Mutating an antibody Fv against a bacterial HPt domain

The starting design is an antibody Fv modelled against a mostly helical surface of an HPt domain-containing protein from Gammaproteobacteria.

Target: MSNPEEHLDIGALQDLKEIMESEFETLVNTFVADSLSKVEQLADIIAQQDCDELRKVAHSLKGSSSNVCAFRLSEFARQLEMMGKDGKMAGAEEVLASLSEEFSTVTLLLNNSL

Starting design: VH: EVQLVQSGAEVKKPGESLKISCKGSGYTSAFDFLGWVRQMPGKGLEWMGIIFPDFGKARYSPSFQGQVTISADKSITTAYLQWSSLKASDTAMYYCAREDHSDDDDVWHWGQGTLVTVSS VL: DIVMTQTPLSSPVTLGQPASISCRSSQSIRDYYPEFFFYWLQQRPGQPPRLLIYEVSERASGVPDRFSGSGAGTDFTLKISRVEAEDVGVYYCMQGPFRGFTFGGGTKVEIK

The two are predicted to dock like this:
Amino acid sequence: MSNPEEHLDIGALQDLKEIMESEFETLVNTFVADSLSKVEQLADIIAQQDCDELRKVAHSLKGSSSNVCAFRLSEFARQLEMMGKDGKMAGAEEVLASLSEEFSTVTLLLNNSL
Amino acid sequence: EVQLVQSGAEVKKPGESLKISCKGSGYTSAFDFLGWVRQMPGKGLEWMGIIFPDFGKARYSPSFQGQVTISADKSITTAYLQWSSLKASDTAMYYCAREDHSDDDDVWHWGQGTLVTVSS
Amino acid sequence: DIVMTQTPLSSPVTLGQPASISCRSSQSIRDYYPEFFFYWLQQRPGQPPRLLIYEVSERASGVPDRFSGSGAGTDFTLKISRVEAEDVGVYYCMQGPFRGFTFGGGTKVEIK
């Protein structure tokens, strides 16, 4: 099992749990479903070489990941966002692969925190 | 584009209650924070607290914990800031501000402000 | 909470000359990638704040390129290469959401 501190800001996550109380599970489930949809979209966007859509969807995933304290996931999303912004798609599939692996890890860790 | 429209200026007396509003329009995300910011006359900006509007859960800055209530009604995309008993020191401009993770150039949007004057 | 300290408090500038505003945080904004969550705001006289810079150095929509942001760690800078009359106002640094949201104390830019 990966060390949770390498993927999530644990102090921030504990604060978020205290704020959300009984809604924390709903927040996590919503995040996981929304993020899965975005990861699938990113695969298609990269395959189509749509730089503008890459930027937009990656930006959204960066923001939501940050707000659930998933800083590594957010950084991979930022990398894709910058590739889309710069119009330089080389390496985007490799970053998406890293992002997808990180998303799976974050999903497991968030679910274990319920 | 996200727009935030706040309720109009208020003139109140100490001890009265007040609820001001911030109505949003445009696309929003369940993960976007909305916050309330105080600016006392001639002073800087202070975060009062934040809320996830879709979940109705608020976090308060320590200076404002127990002093105000932040709430939201997602069915009309509106957030609220409430006092149960106003003080003269509550005289200030109040802004709402909201994240927009769908907008990569304007990631924060600000309301126009609501002036609250509390005097006898 | 993180304390954001801005200097100078007031920056009177001759029209067309540069201005530089510093913001120092009391601790790193977060342990990883702190640049994501650092912003500059502009508040013109009688107006609400508006977003000027996000992610340390990215200009918001409609912000002229005479504005630039830089910095890392705990030290951040906003520069105006050539101050114009419309740039008069108060500038705030802002960080969040981790470890709370906070503003710097503000820097008033004015034409001398």
């Amino acid at each position: 099992m990966s060390n949770p501190e390498e993927h999530l800001d644990i102090g921030a996550l504990q604060d978020l749990k205290e704020i959300m109380e009984s809604e924390f599970e709903t927040l996590v489930n919503t995040f996981v479903a929304d993020s899965l949809s975005k990861v699938e979209q990113l695969a298609d966007i990269i395959a189509q070489q749509d730089c503008d859509e890459l930027r937009k969807v990656a930006h959204s995933l960066k923001g939501s990941s940050s707000n659930v304290c998933a800083f590594r996931l957010s950084e991979f999303a930022r990398q894709l966002e910058m590739m889309g912004k710069d119009g330089k798609m080389a390496g985007a599939e490799e970053v998406l692969a890293s992002l997808s692996e990180e998303f799976s890890t974050v999903t497991l860790l968030l679910n274990n925190s319920l | 584009e996200v727009q935030l429209v706040q309720s109009g200026a208020e003139v109140k007396k100490p001890g009265e209650s007040l609820k001001i509003s911030c109505k949003g329009s445009g696309y929003t995300s369940a993960f976007d924070f909305l916050g309330w910011v105080r600016q006392m006359p001639g002073k800087g900006l202070e975060w009062m607290g934040i809320i996830f509007p879709d979940f109705g859960k608020a976090r308060y800055s320590p200076s404002f914990q127990g002093q105000v209530t932040i709430s939201a009604d997602k069915s009309i995309t509106t957030a609220y800031l409430q006092w149960s008993s106003l003080k003269a020191s509550d005289t200030a401009m109040y802004y709402c501000a909201r994240e927009d993770h769908s907008d990569d150039d304007d990631v924060w949007h600000w309301g126009q402000g609501t002036l609250v004057t509390v005097s006898s | 909470d993180i304390v954001m300290t801005q200097t100078p408090l007031s920056s009177p500038v001759t029209l067309g000359q540069p201005a530089s505003i510093s913001c120092r945080s009391s601790q790193s904004i977060r342990d990883y990638y702190p640049e994501f969550f650092f912003y500059w705001l502009q508040q013109r006289p009688g107006q609400p704040p508006r977003l000027l810079i996000y992610e340390v150095s990215e200009r918001a929509s409609g912000v002229p390129d005479r504005f630039s942001g830089s910095g890392a760690g705990t030290d951040f800078t906003l520069k105006i290469s050539r101050v114009e009359a419309e740039d008069v106002g108060v500038y705030y640094c802002m960080q969040g959401p981790f470890r709370g949201f906070t503003f710097g104390g503000g820097t008033k830019v004015e034409i001398k």

All structures and binding effects here come from computation, not measurement. Residues are numbered sequentially along each chain, not by an antibody scheme.

VH Phe31, Phe52 and Phe55 cover a largely hydrophobic target patch that includes Leu16, Met20, Leu27 and the target's own Phe31. CDR-H3 lies along target Arg55, His59, Gly63 and Asn67. The aromatics of CDR-L1 rest around target Ser66, Phe71 and Arg78, while VL Glu55 and Glu58 pair with target Lys62 and Lys85.

For the first mutant, VL Y32F, predicted binding to the target is steady. This CDR-L1 ring lies against target Phe71 with or without its hydroxyl, which therefore seems dispensable. The starting design remains the incumbent.

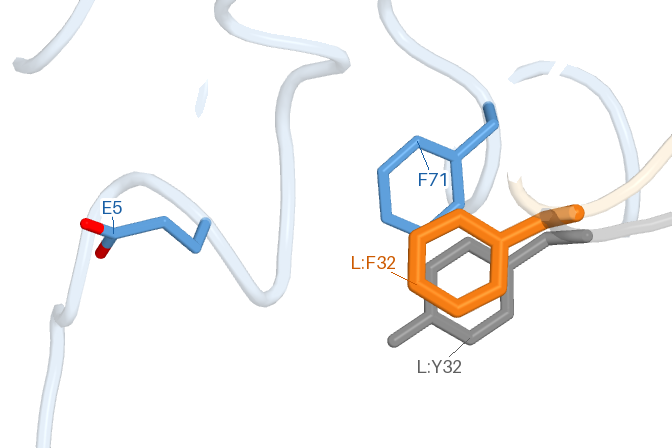
VL Y32F near target Glu5 and Phe71, with the old side chain gray, the new one orange and target residues blue. Here and below, any dashes link polar atoms that lie close in one sampled model; the description keeps to bonds found in a majority of the models.

Next is VH K57G with VL Y32F, predicted to bind as tightly as the incumbent. In CDR-H2, Lys57 lies across target Ile19, Met20 and Glu23 and forms a salt bridge with Glu21. Glycine gives up nearly all of this, while VH Phe55 gains target Thr30, perhaps in compensation. VL Phe32 still meets target Phe71. Neither mutation is kept.

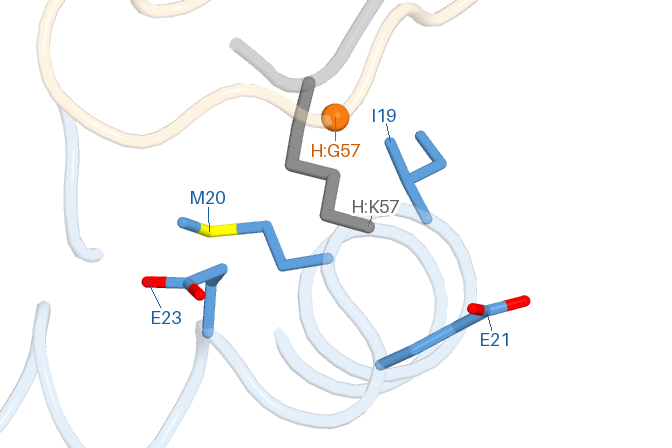
VH K57G with target Ile19, Met20, Glu21 and Glu23.

In this mutant, VH H101Y with VL F36L does not alter predicted binding. Tyrosine in CDR-H3 stays against target Gly63 but loses the histidine's hydrogen bonds to target His59 and Asn67. Leucine in CDR-L1 leaves target Lys62 and only grazes Ser74 and Arg78. A new salt bridge from VL Arg30 to target Asp9 may offset these losses. The incumbent stays.

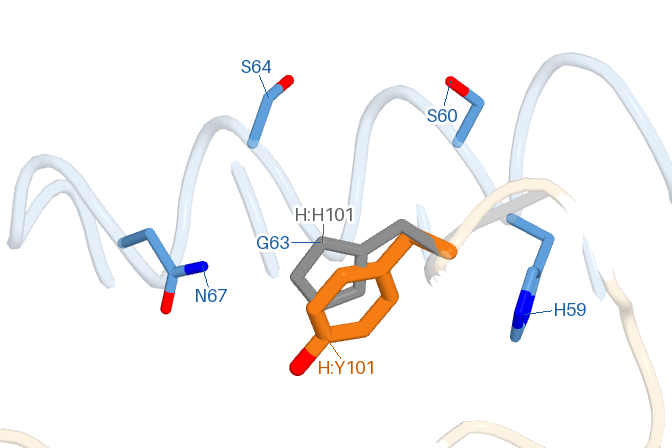
VH H101Y with target His59, Gly63 and Asn67.

Should VL R30Y/F37L be adopted, the target is expected to be held equally tightly. In CDR-L1, position 30 loses a glancing contact with target Phe71, and the smaller Leu37 draws back from target Ser66, while VL Tyr33 picks up target Asp9. The weakened contacts appear replaceable, and the pair is set aside.

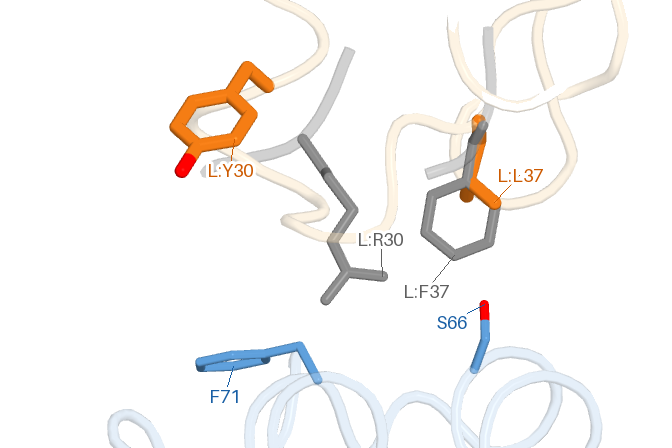
VL R30Y/F37L with target Ser66 and Phe71.

For VH F55L/H101L, predicted binding is lower. Leu55 keeps target Met20 and Leu27 but no longer reaches Thr26. Leu101 retains the backbone hydrogen bond to target His59 and packs against Gly63 and Ser64, but loses the bond to Asn67. That bond also disappears in the neutral mutant containing VH H101Y, so reduced coverage by position 55 is a plausible cause, although neither mutation is isolated. Both are dropped.

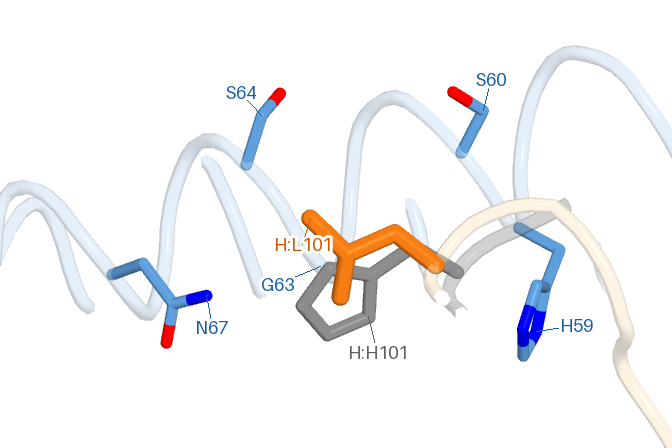
VH H101L with target His59, Gly63, Ser64 and Asn67.

VH V107I is evaluated next, and is computed to bind as tightly as the incumbent. Either side chain at this CDR-H3 position only brushes target His59, so the added carbon seems to find little to fill. Valine stays.

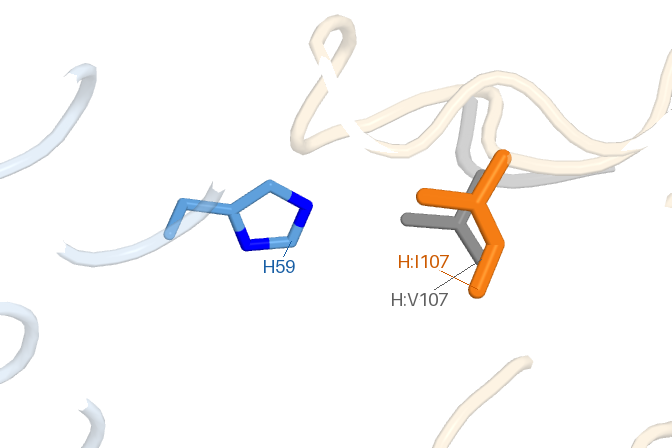
VH V107I with target His59.

In this binder, VL R30E/F36L leaves predicted binding unchanged. Glu30 loses the arginine's faint touch on target Phe71, and Leu36 merely skims target Lys62, Ser74 and Arg78, where phenylalanine packs. This again suggests that the ring at VL 36 is not essential. The incumbent holds.

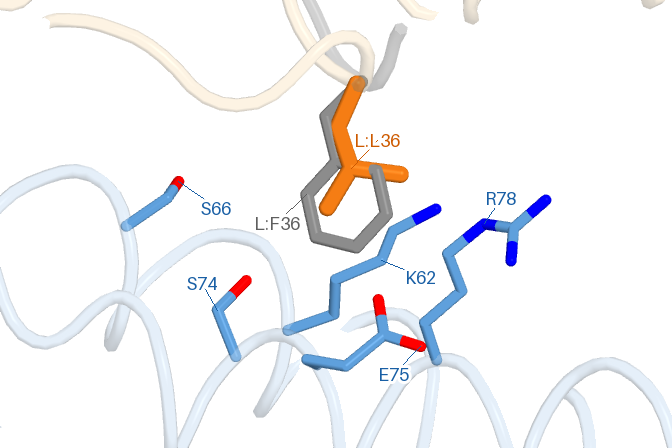
VL F36L with target Lys62, Ser74 and Arg78.

Should VH D104P be adopted, the target is predicted to be held more tightly. Asp104 in CDR-H3 forms a salt bridge with target Arg55 but also sits near the like charge of target Glu81. Proline keeps the packing against target Arg55 and His59 and adds Lys56, while VH Asp105 takes over the salt bridge. Relief of repulsion, and perhaps a stiffer loop, could explain the gain. Farther off, VH Arg59 pairs with target Asp15, and VH Phe31 trades target Asp34 for Val68. This mutant becomes the incumbent.

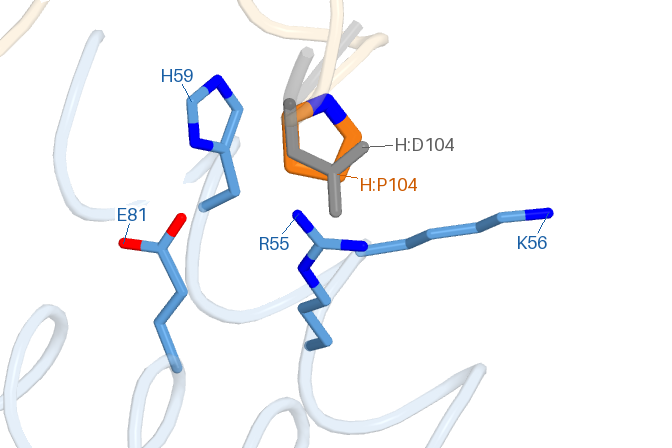
VH D104P with target Arg55, Lys56, His59 and Glu81.

For VH A58S, modelled binding holds steady. Alanine and serine alike make only marginal contact with target Ile19 from CDR-H2. The recently gained contacts with target Val68 and Asp15 vanish and VL Tyr33 meets target Glu75, with no apparent net effect. Alanine is retained.

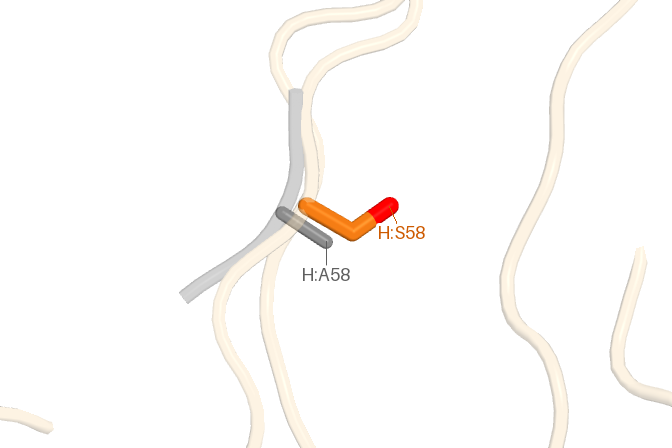
VH A58S, with no target residue close enough to be drawn.

VH H101N/S102E follows, and is predicted to be as tight a binder as the incumbent. Asn101 keeps the packing on target Gly63 and adds a backbone-to-backbone hydrogen bond with Ser60. Glu102 also bonds to target Ser60, where the binder's serine has no stable partner. Such polar bonds may only repay the cost of displacing water. The pair is not carried forward.

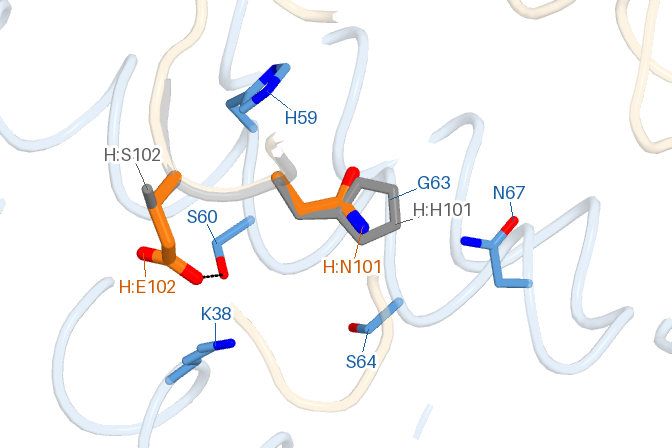
VH H101N/S102E with target His59, Ser60 and Gly63.

In this mutant, VL Y33F/Y54N does not shift computed binding. Phe33 loses the hydrogen bond that Tyr33 makes to target Ser66 in the incumbent, but keeps target Phe71 and adds Ser74, possibly an even trade. Framework position 54 gives up only a slight touch on target Arg55. Both tyrosines stay.

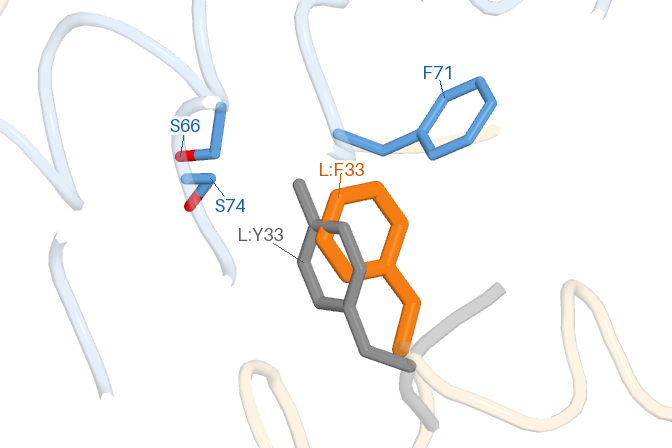
VL Y33F with target Ser66, Phe71 and Ser74.

Should VL Y32F be added to the proline-bearing incumbent, the expected hold on the target is the same. The ring eases off target Asp9 but remains against Phe71, so the hydroxyl again seems to contribute little. The incumbent is unchanged.

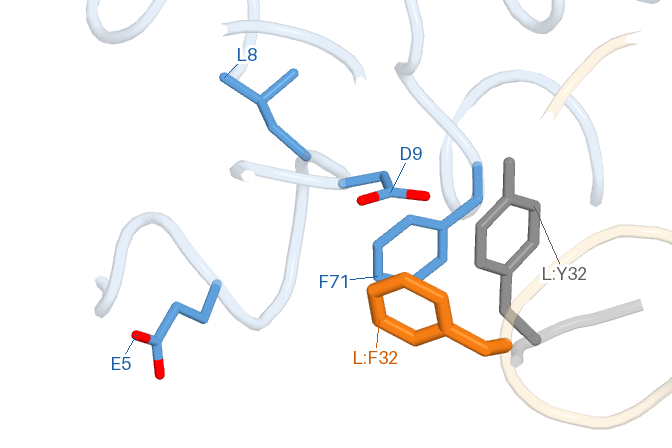
VL Y32F with target Glu5, Leu8, Asp9 and Phe71.

For VH F31I/R59F, predicted binding is level. Ile31 in CDR-H1 keeps target Leu27, Thr30 and Phe31 and the backbone bond to Asn67, but loses Ser64 and Val68. Phe59 in CDR-H2 stays on target Ile19 and exchanges the Asp15 salt bridge for packing against Leu16. Hydrophobic contact gained at one site may balance losses at the other. Neither mutation is taken up.

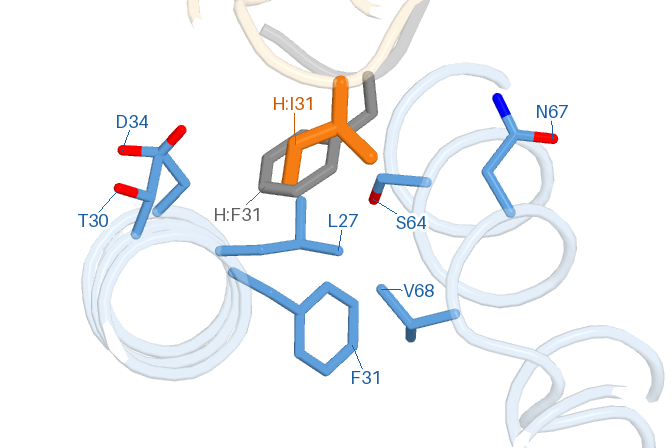
VH F31I with target Leu27, Thr30, Phe31, Ser64, Asn67 and Val68.

The next mutant, VH F33R with VL Y33L, is modelled to bind as tightly as the incumbent. In CDR-H1, arginine replaces packing on target Asn67 with a hydrogen bond, while VH Glu99 loses its own bond to that residue, suggesting a simple change of partner. VL Leu33 loses the bond to target Ser66 but still covers Phe71. The incumbent stands.

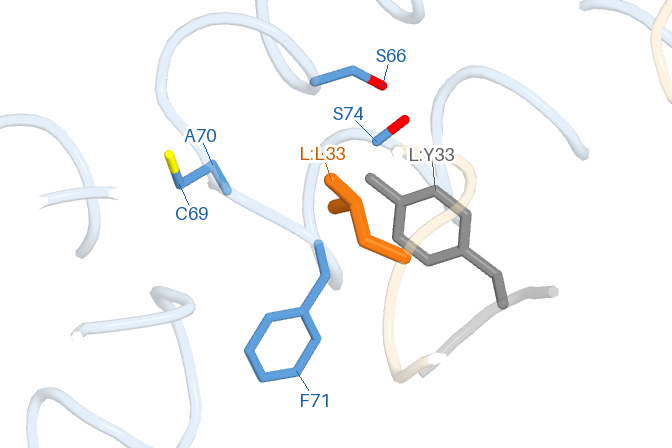
VL Y33L with target Ser66, Phe71 and Ser74.

In the present binder, VH K57G with VL Y32F boosts predicted binding. Gly57 again gives up the salt bridge to target Glu21 and most of the nearby packing, while VL Phe32 keeps target Phe71 and leaves Asp9. VH Phe31 regains target Asp34, and VH Arg59 parts from target Asp15. Since VL Y32F alone is neutral on this incumbent, the glycine appears necessary for the gain, alone or in combination. Yet the same pair is neutral without VH Pro104, and the contacts do not explain the difference. Both mutations join the incumbent.

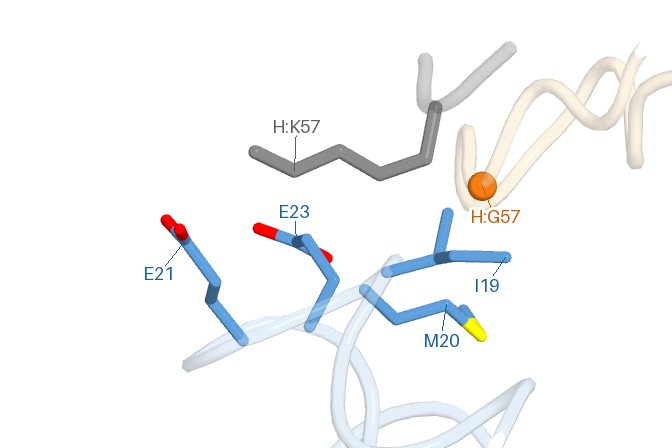
VH K57G beside target Ile19, Met20, Glu21 and Glu23.

Should VH G56Y with VL Y33Q be adopted, the target is predicted to be held more weakly. Gly56 in CDR-H2 grazes target Met20, whereas tyrosine finds no lasting contact. VL Gln33 loses the tyrosine's current hydrogen bond to target Asp9 and its packing on Asp9 and Phe71. The neutral mutants with phenylalanine or leucine here both keep target Phe71 covered, so lost hydrophobic contact may matter, though replacing the glycine could also strain CDR-H2. Both mutations are dropped.

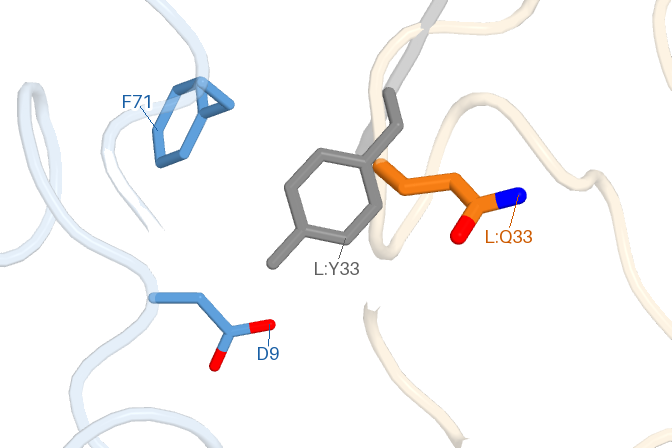
VL Y33Q with target Asp9 and Phe71.

The best design overall carries VH K57G/D104P and VL Y32F. Its interface is modelled with confidence, and it is predicted to bind far better than the start.

Final design: VH: EVQLVQSGAEVKKPGESLKISCKGSGYTSAFDFLGWVRQMPGKGLEWMGIIFPDFGGARYSPSFQGQVTISADKSITTAYLQWSSLKASDTAMYYCAREDHSDPDDVWHWGQGTLVTVSS VL: DIVMTQTPLSSPVTLGQPASISCRSSQSIRDFYPEFFFYWLQQRPGQPPRLLIYEVSERASGVPDRFSGSGAGTDFTLKISRVEAEDVGVYYCMQGPFRGFTFGGGTKVEIK

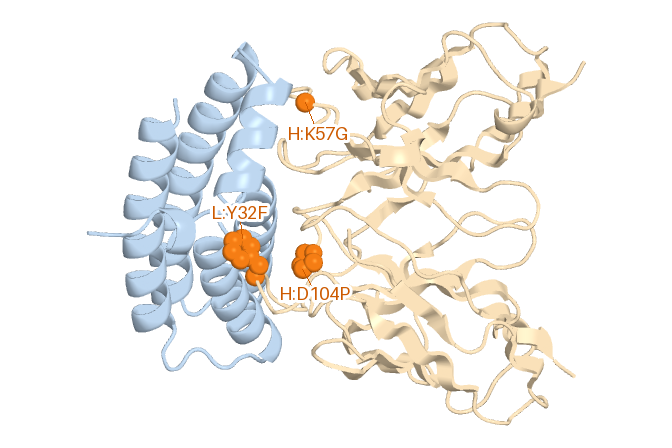
The whole final complex, with the target pale blue, the binder pale orange and the side chains that differ from the start as orange spheres.

Against this target, the predictions favor hydrophobic side chains at VH 31, 52 and 55 over the patch around target Met20 and Leu27, and at VL 32 and 33 against target Phe71. Polar contacts complete the modelled interface: VH Glu99 meets target Asn67, and VH Asp105, VL Glu55 and VL Glu58 pair with target Arg55, Lys62 and Lys85. Proline is favored over aspartate at VH 104, near target Glu81, and with it in place, so is glycine at VH 57 together with phenylalanine at VL 32. Extra hydrogen bonds to target Ser60 bring no predicted benefit. The changes to avoid, each tested only as a pair, are leucines at VH 55 and 101, and a bulky residue at VH 56 with a polar, nonaromatic one at VL 33.